A tyrosine on a β-strand lies at the heart of this site on coenzyme PQQ synthesis protein D (PqqD) from Synechococcales, ringed by side chains from a nanobody binder.

Target sequence: MNSTPESCTYKRNPKAIFTDLDGETALFQSETCDYLILNSTGSEIWQLLKSPLTANEICDKLTDAYEVDPANCRSEVDAFLSIAIEKEVIQS

Starting nanobody: QVQLVESGGGLVQAGDSLRVSCAGSGFTFRIDMMGWFRQAPGKEREFVASINYDGRTIYADSVRGRFTISRDNAESMMYLQMNSLKPEDTAVYYCAAFEIKERVPFATIFEIYWGQGTQVTVSS

In silico complex, binder last:
């Protein structure tokens, strides 16, 4: 089942194990054996995704917190989410 | 060709200590991060500990305070000292080396090279 990008919500994959790294986050996907280290902004996105959010909602929260330049937010969030889905640490 | 060979596993009693080792060879790049993972029968492989080239360490909550990871860069060795072992620590322990594969906004993606594992069994 497909949804449009703007209505699409994103959430953590329960198979992704995470560990706090003093403000950063290590993610390990046990099925694919992919490993990621999220910087402070990526860690904030990970925290936000305790509940499903759209890419616009993620951007609104990041720009409200001054984590990301509003002019670049959506493109950077989309790039991050695309890789996170490919690595199966986030689901849509 | 990257090769990682674990050793030092065995059967021990609850409360005992055990040290597992990992010998690495065949690297064509500097390995900035290495680590230990484990897999118990019927469970998924889980993170145990990692160590950067500079000696900075990270531990899973389940092993913090009991396990110590270390590395000897000159000998291409990594170690995991496991103290106060519990039956739930029973698993195959895998050495891992991490190569940066890709940097994207907000994240760094790694490729993992695995050893074949060494069995650690803790009886009650």
């Amino acid at each position: 089942m497909n949804s449009t990008p703007e209505s699409c919500t994103y959430k953590r994959n329960p198979k992704a194990i995470f560990t706090d790294l003093d403000g950063e986050t290590a993610l390990f996907q046990s099925e694919t054996c992919d490993y990621l280290i999220l910087n402070s902004t990526g860690s904030e996105i990970w925290q936000l995704l305790k509940s499903p959010l759209t890419a616009n909602e993620i951007c609104d929260k990041l720009t409200d917190a001054y984590e990301v330049d509003p002019a670049n937010c959506r493109s950077e969030v989309d790039a991050f989410l695309s890789i996170a889905i490919e690595k199966e640490v986030i689901q849509s | 060709q990257v090769q990682l060979v674990e050793s030092g596993g065995g059967l021990v009693q609850a409360g005992d200590s055990l040290r597992v080792s990992c010998a690495g060879s065949g690297f064509t790049f500097r390995i900035d991060m290495m680590g230990w993972f484990r897999q118990a029968p019927g469970k998924e492989r889980e993170f145990v500990a990692s160590i950067n080239y500079d000696g900075r360490t990270i531990y899973a909550d389940s092993v913090r305070g009991r396990f110590t990871i270390s590395r000897d860069n000159a000998e291409s060795m990594m170690y995991l000292q496991m103290n106060s072992l519990k039956p739930e620590d029973t698993a195959v322990y895998y050495c891992a080396a991490f190569e940066i594969k890709e940097r994207v906004p907000f994240a760094t993606i790694f490729e993992i090279y695995w050893g074949q594992g060494t069995q650690v069994t803790v009886s009650s």

With each chain numbered sequentially, not by an antibody scheme, that tyrosine is target Y35. The binder's CDR3 runs alongside it, forming backbone hydrogen bonds with target Y35, I37 and N39, and sets its own F106 against the neighboring helices. CDR2 meets target L21, while the framework covers target F28. All structures and outcomes here are computed, with no affinity measurements behind them.

## Trial 1: T108S

Bearing the T108S substitution, the binder is predicted to bind with about the same strength. This CDR3 residue hydrogen-bonds to target I37 through its backbone, as serine also does, so threonine's methyl group seems dispensable. The starting design remains the running best.

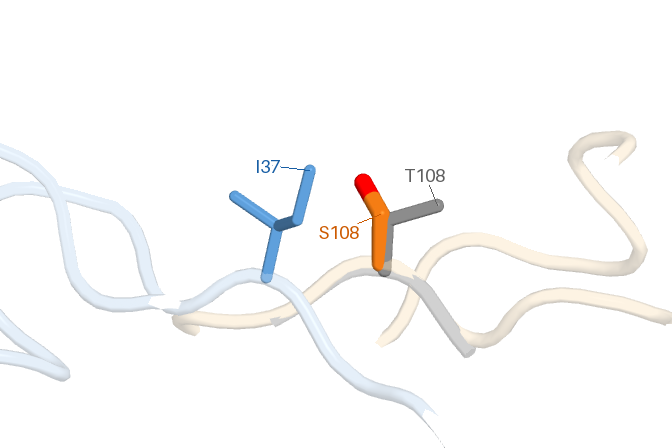
T108S beside target I37, with the old side chain in gray, the new one in orange and the target's residues in blue. The close-ups each come from a single predicted structure, whose polar contacts are dashed; the description keeps to bonds found in a majority of the models.

## Trial 2: I58Y

Judged against the running best, the I58Y variant's modelled hold on the target is firmer. Both side chains rest against target L21 from CDR2, but a broad aromatic ring may cover the leucine better. I58Y is carried forward.

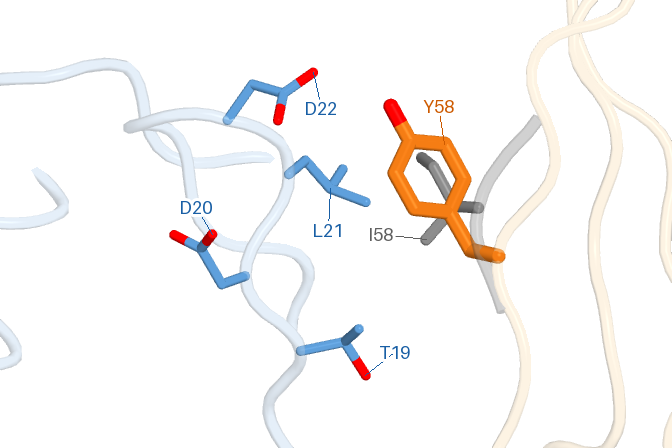
I58Y with target T19, D20, L21 and D22.

## Trial 3: Y58R

The Y58R variant is expected to show weaker binding than the running best. Arginine still reaches target L21, though a flexible, charged chain probably suits leucine less than a ring does. Binder E44 also loses a salt bridge to target K15. Y58 stays.

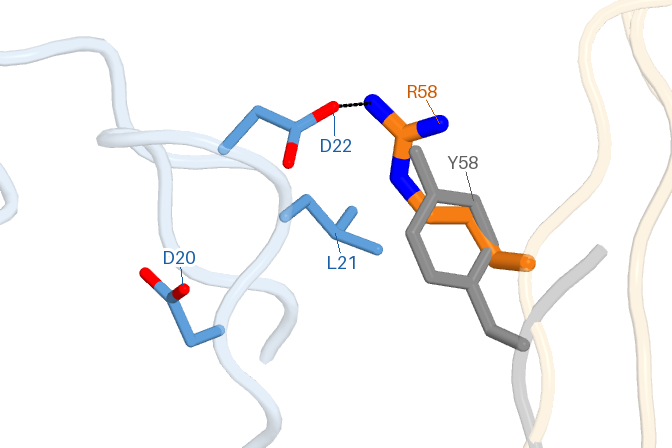
Y58R with target D20, L21 and D22.

## Trial 4: F98V

Under F98V, predicted affinity drops sharply. This CDR3 position keeps contact with target Y35, but short, branched valine probably fills the space beside that ring poorly. Among other shifts, binder W114 leaves target C33 and binder E44 loses its salt bridge. The substitution is dropped.

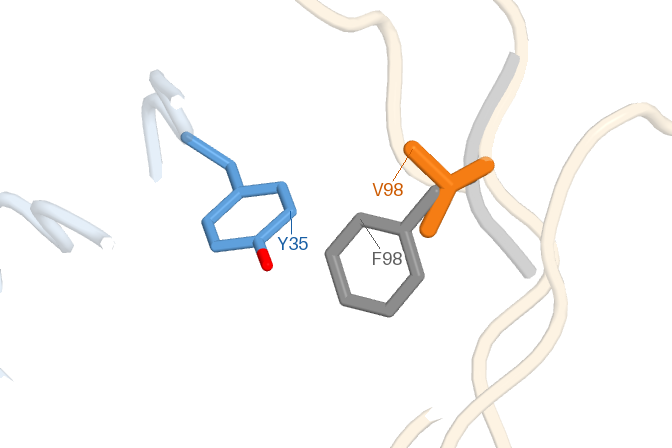
F98V beside target Y35.

## Trial 5: F110Y

With F110Y in CDR3, the binder's computed binding strength is essentially unchanged. Either ring lies against target Y35 and I37, and the backbone hydrogen bond to Y35 persists. The added hydroxyl finds no hydrogen-bond partner on the target, and F110 is retained.

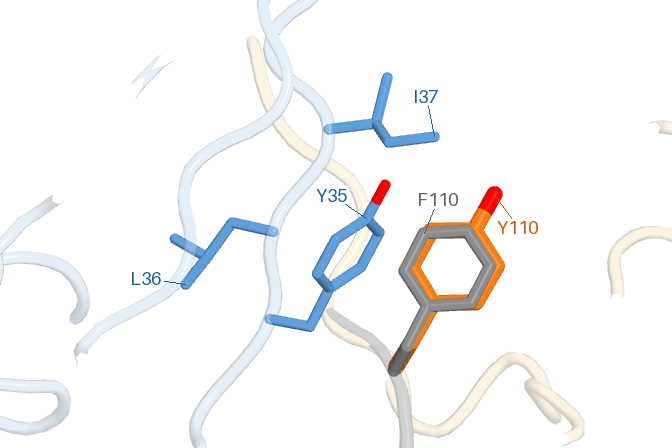
F110Y with target Y35, L36 and I37.

## Trial 6: F106E

Compared with the running best, the F106E variant has a looser predicted hold. Phenylalanine nestles among target T41, G42, I45, V68, E76, V77 and F80. Glutamate keeps the backbone bond to target N39 but loses I45, V68 and V77, and binder P105 slips off the adjacent helix. Placing a negative charge in a largely nonpolar pocket, close to target E76, is a likely cost. F106 stays.

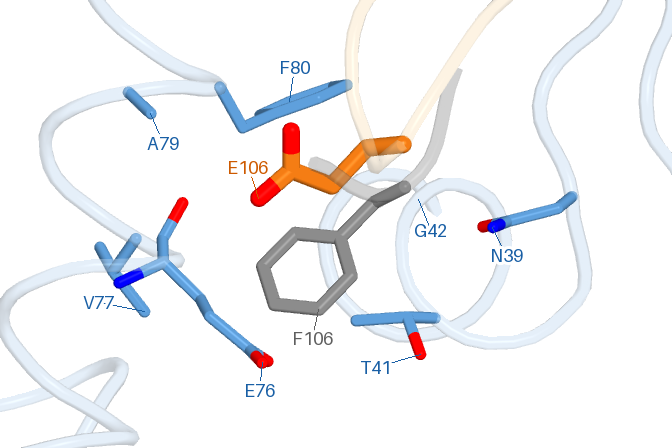
F106E among target N39, T41, G42, E76, V77 and F80.

## Trial 7: I112Y

The I112Y variant is expected to bind far more weakly than the running best. Near the end of CDR3, isoleucine touches the rings of target F28 and Y35. Tyrosine gives up both, instead meeting target C33 and hydrogen-bonding to the backbone of target T32. It may be too large for the original niche, and the new bond apparently cannot repay the lost packing. I112 is kept.

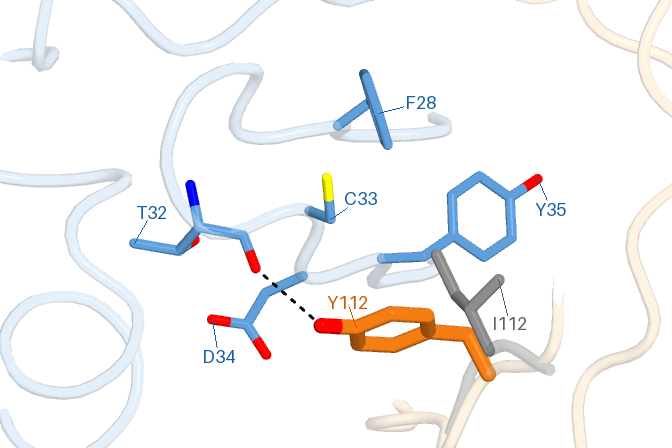
I112Y with target F28, T32, C33 and Y35.

## Trial 8: A107R

Under A107R, computed affinity falls steeply. The small CDR3 alanine sits against target F80, whereas arginine cannot be placed reliably. Its contacts are therefore unknown, but a long, charged chain plausibly fits badly in this hydrophobic spot. A107 remains.

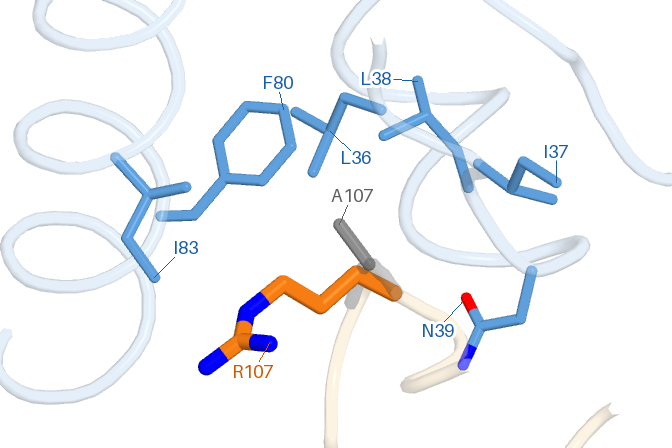
A107R near target L36, L38, F80 and I83.

## Trial 9: M33I

Bearing M33I, the binder is predicted to bind more strongly. In CDR1, methionine contacts target Y35 and I37, while isoleucine only grazes I37. The contacts do not explain the gain. M33I joins I58Y in the running best.

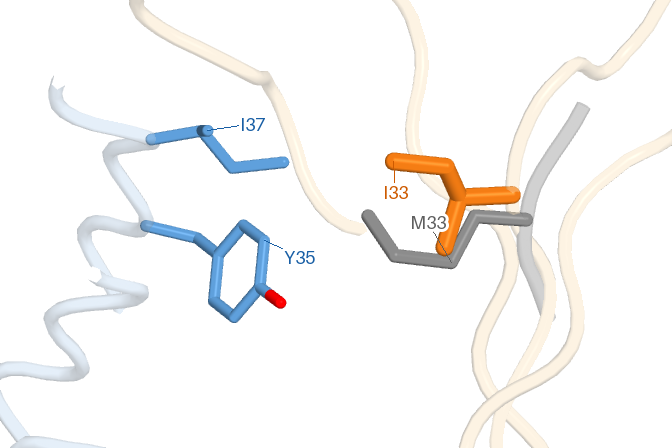
M33I with target Y35 and I37.

## Trial 10: Y58F/F98M/F106N

Judged against the running best, the Y58F/F98M/F106N variant's modelled hold is neither firmer nor looser. Binder F58 still meets target L21, and binder M98 still meets target Y35. Asparagine at 106 gives up most of the pocket between the helices, but keeps the backbone bond to target N39 and adds a further hydrogen bond to it.

Gains and losses may cancel, so no substitution can be judged alone. Still, leaving this pocket largely empty need not lower predicted binding overall. The set is not adopted.

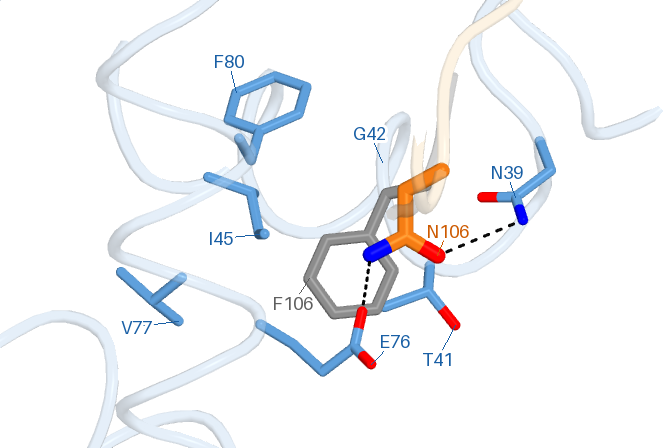
F106N among target N39, T41, I45, E76, V77 and F80.

## Trial 11: K101R

The K101R variant is expected to bind on par with the running best. This CDR3 lysine has no lasting target contact. Arginine keeps the positive charge and lies near target K87, a like charge that offers no attraction. K101 stays.

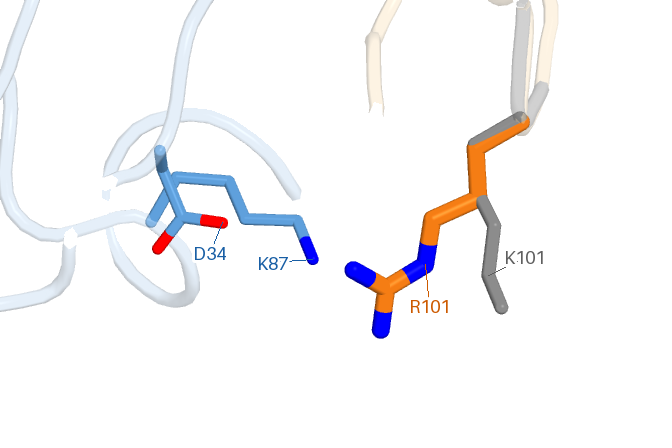
K101R with target D34 and K87.

## Trial 12: V104I

Under V104I, predicted affinity holds steady. The CDR3 valine leans on target I83, and the longer isoleucine also reaches target F80. Extra hydrophobic contact brings no evident benefit here, so V104 is retained.

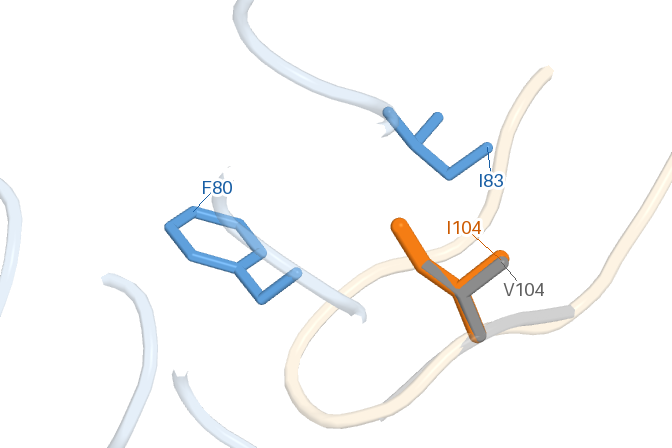
V104I beside target F80 and I83.

## Trial 13: F98M/R103E/E111R

Carrying F98M/R103E/E111R in CDR3, the binder is predicted to bind more strongly. Methionine takes over the contact with target Y35, position 103 has no stable partner before or after, and R111 brushes target C33 where glutamate made no lasting contact.

The wider interface shifts too: binder E44, F47 and Y58 gain contacts with target I17, L21 and D22, respectively. Meanwhile, binder E44 loses its hydrogen bond to target S30, and binder I112 leaves target F28. This trial alone cannot divide the credit, and all three substitutions are carried forward.

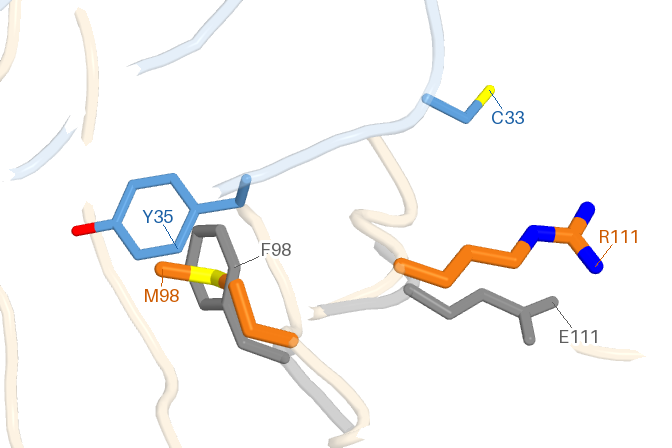
F98M and E111R with target C33 and Y35.

## Trial 14: R111K

Set against the running best, the R111K variant's computed hold is looser. Lysine preserves the charge but loses the light touch on target C33, and neighboring binder I112 trades target D34 for F28. Arginine's reach or flat guanidinium group may matter, although so faint a contact is thin evidence. R111 stays.

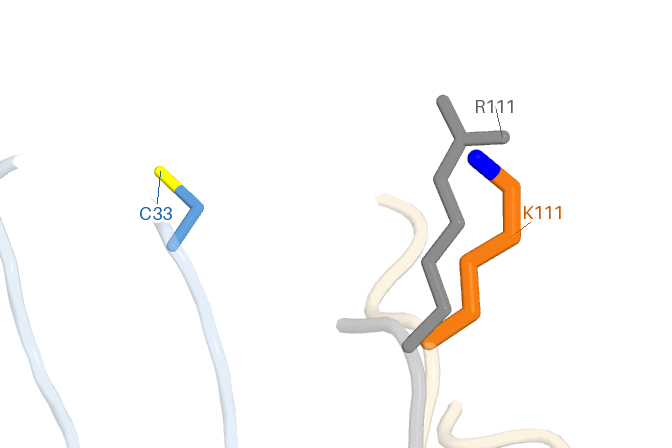
R111K near target C33.

## Trial 15: F110I

The F110I variant is expected to show much weaker binding than the running best. Isoleucine keeps the backbone bond and still touches target Y35 and I37, but framework contacts with target I17, T19 and F28 disappear. A new salt bridge from binder R111 to target D34 does not compensate. Since tyrosine is tolerated here, an aromatic ring may help seat the binder. F110 is kept.

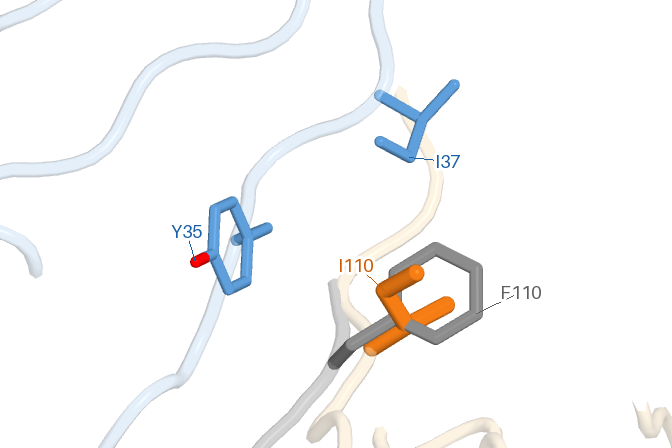
F110I beside target Y35 and I37.

## Trial 16: A107D

Under A107D, modelled affinity goes down sharply. Alanine is tucked against target L38 and F80, while the placement of aspartate is too uncertain to interpret. With arginine also faring badly, this nonpolar spot appears to disfavor charge of either sign. A107 remains.

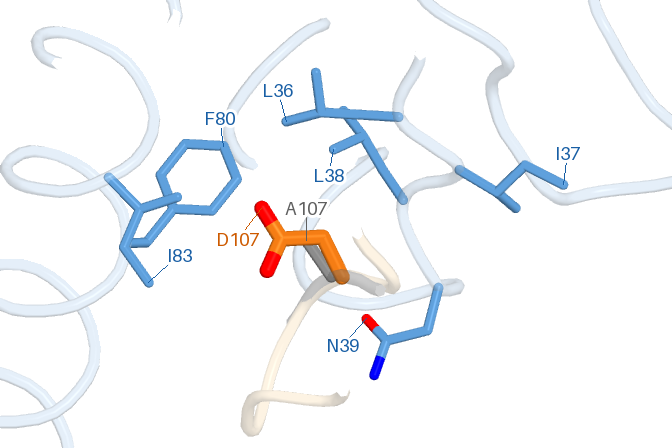
A107D near target L36, L38, F80 and I83.

## Trial 17: I33V/F106R/A107I

Bearing I33V/F106R/A107I, the binder is predicted to bind far less strongly. Valine loses the faint contact with target I37. Arginine forms a salt bridge with target E76 but gives up I45, V68, V77 and F80 in the pocket. Isoleucine at 107 adds target L36 and I83 to alanine's contacts.

Charge in the pocket or crowding at 107 could be responsible, but the effects cannot be separated. None of these substitutions is kept.

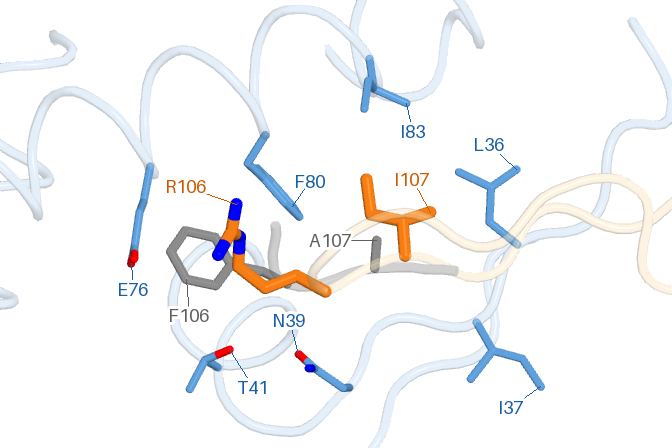
F106R and A107I with target L36, N39, T41, E76, F80 and I83.

## Trial 18: M98F

Judged against the running best, the M98F variant's predicted hold is looser. Both residues contact target Y35, but restoring phenylalanine undoes several earlier shifts. Binder E44 leaves target I17 and bonds to S30 again, binder F47 loses target L21, and binder I112 regains target F28.

This reversion isolates a benefit of methionine in the current background. Its long, flexible chain may let the surfaces settle together while supplying reach that valine lacks. M98 stays.

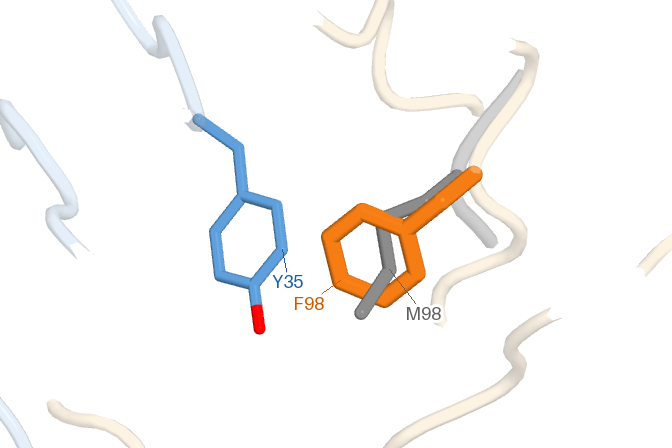
M98F beside target Y35.

## Trial 19: E102P

The E102P variant is expected to bind much more weakly than the running best. Glutamate only skims target I83, so losing that contact seems too small a cause. Farther away, binder F37 loses target F28 and Y35, and binder F47 loses target T19. Proline restricts the backbone and may reshape CDR3 enough to displace the framework. E102 is retained.

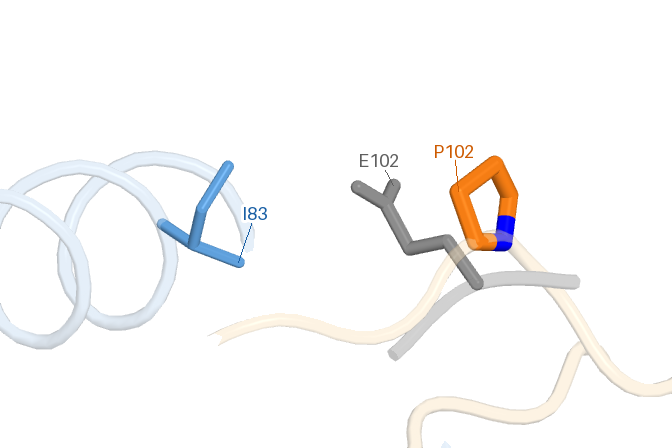
E102P near target I83.

## The final design

The overall best comes from trial 13 and carries M33I/I58Y/F98M/R103E/E111R. Its predicted binding is far better than that of the starting design, and its interface is modelled with confidence.

Final sequence: QVQLVESGGGLVQAGDSLRVSCAGSGFTFRIDIMGWFRQAPGKEREFVASINYDGRTYYADSVRGRFTISRDNAESMMYLQMNSLKPEDTAVYYCAAMEIKEEVPFATIFRIYWGQGTQVTVSS

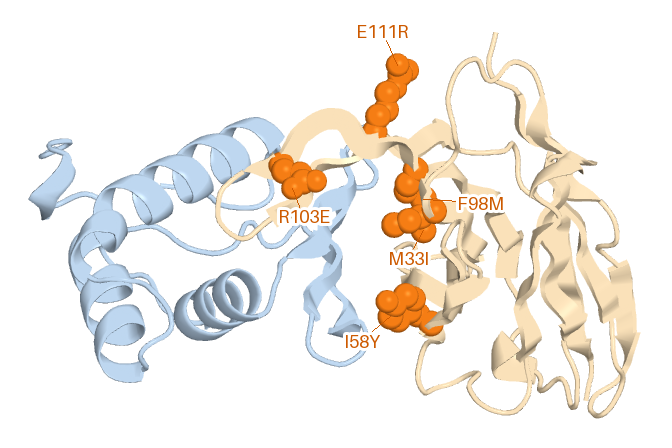
The final complex, with the target in pale blue, the binder in pale orange and the side chains that differ from the start as orange spheres.

## What this target wants

The predictions favor a CDR3 that pairs its backbone with target C33, Y35, I37 and N39 through binder positions 112, 110, 108 and 106. Around target Y35, they favor hydrophobic side chains of particular shapes: flexible methionine at 98, an aromatic ring at 110 and isoleucine at 112. Toward the helices, alanine suits 107 and phenylalanine fills the pocket at 106, although asparagine is tolerated there in one combination.

Elsewhere on the binder, tyrosine is preferred at 58, against target L21, while framework F37 and W114 cover target F28. Isoleucine at 33 and arginine at 111 are also favored, for reasons their slight contacts leave unclear. Conservative substitutions at 101, 104 and 108 make little difference.

The predictions argue against charge at 107, glutamate at 106, arginine at 58, valine at 98, isoleucine at 110, tyrosine at 112 and proline at 102. An added salt bridge or hydrogen bond is no assurance of stronger predicted binding when hydrophobic packing is lost along the way.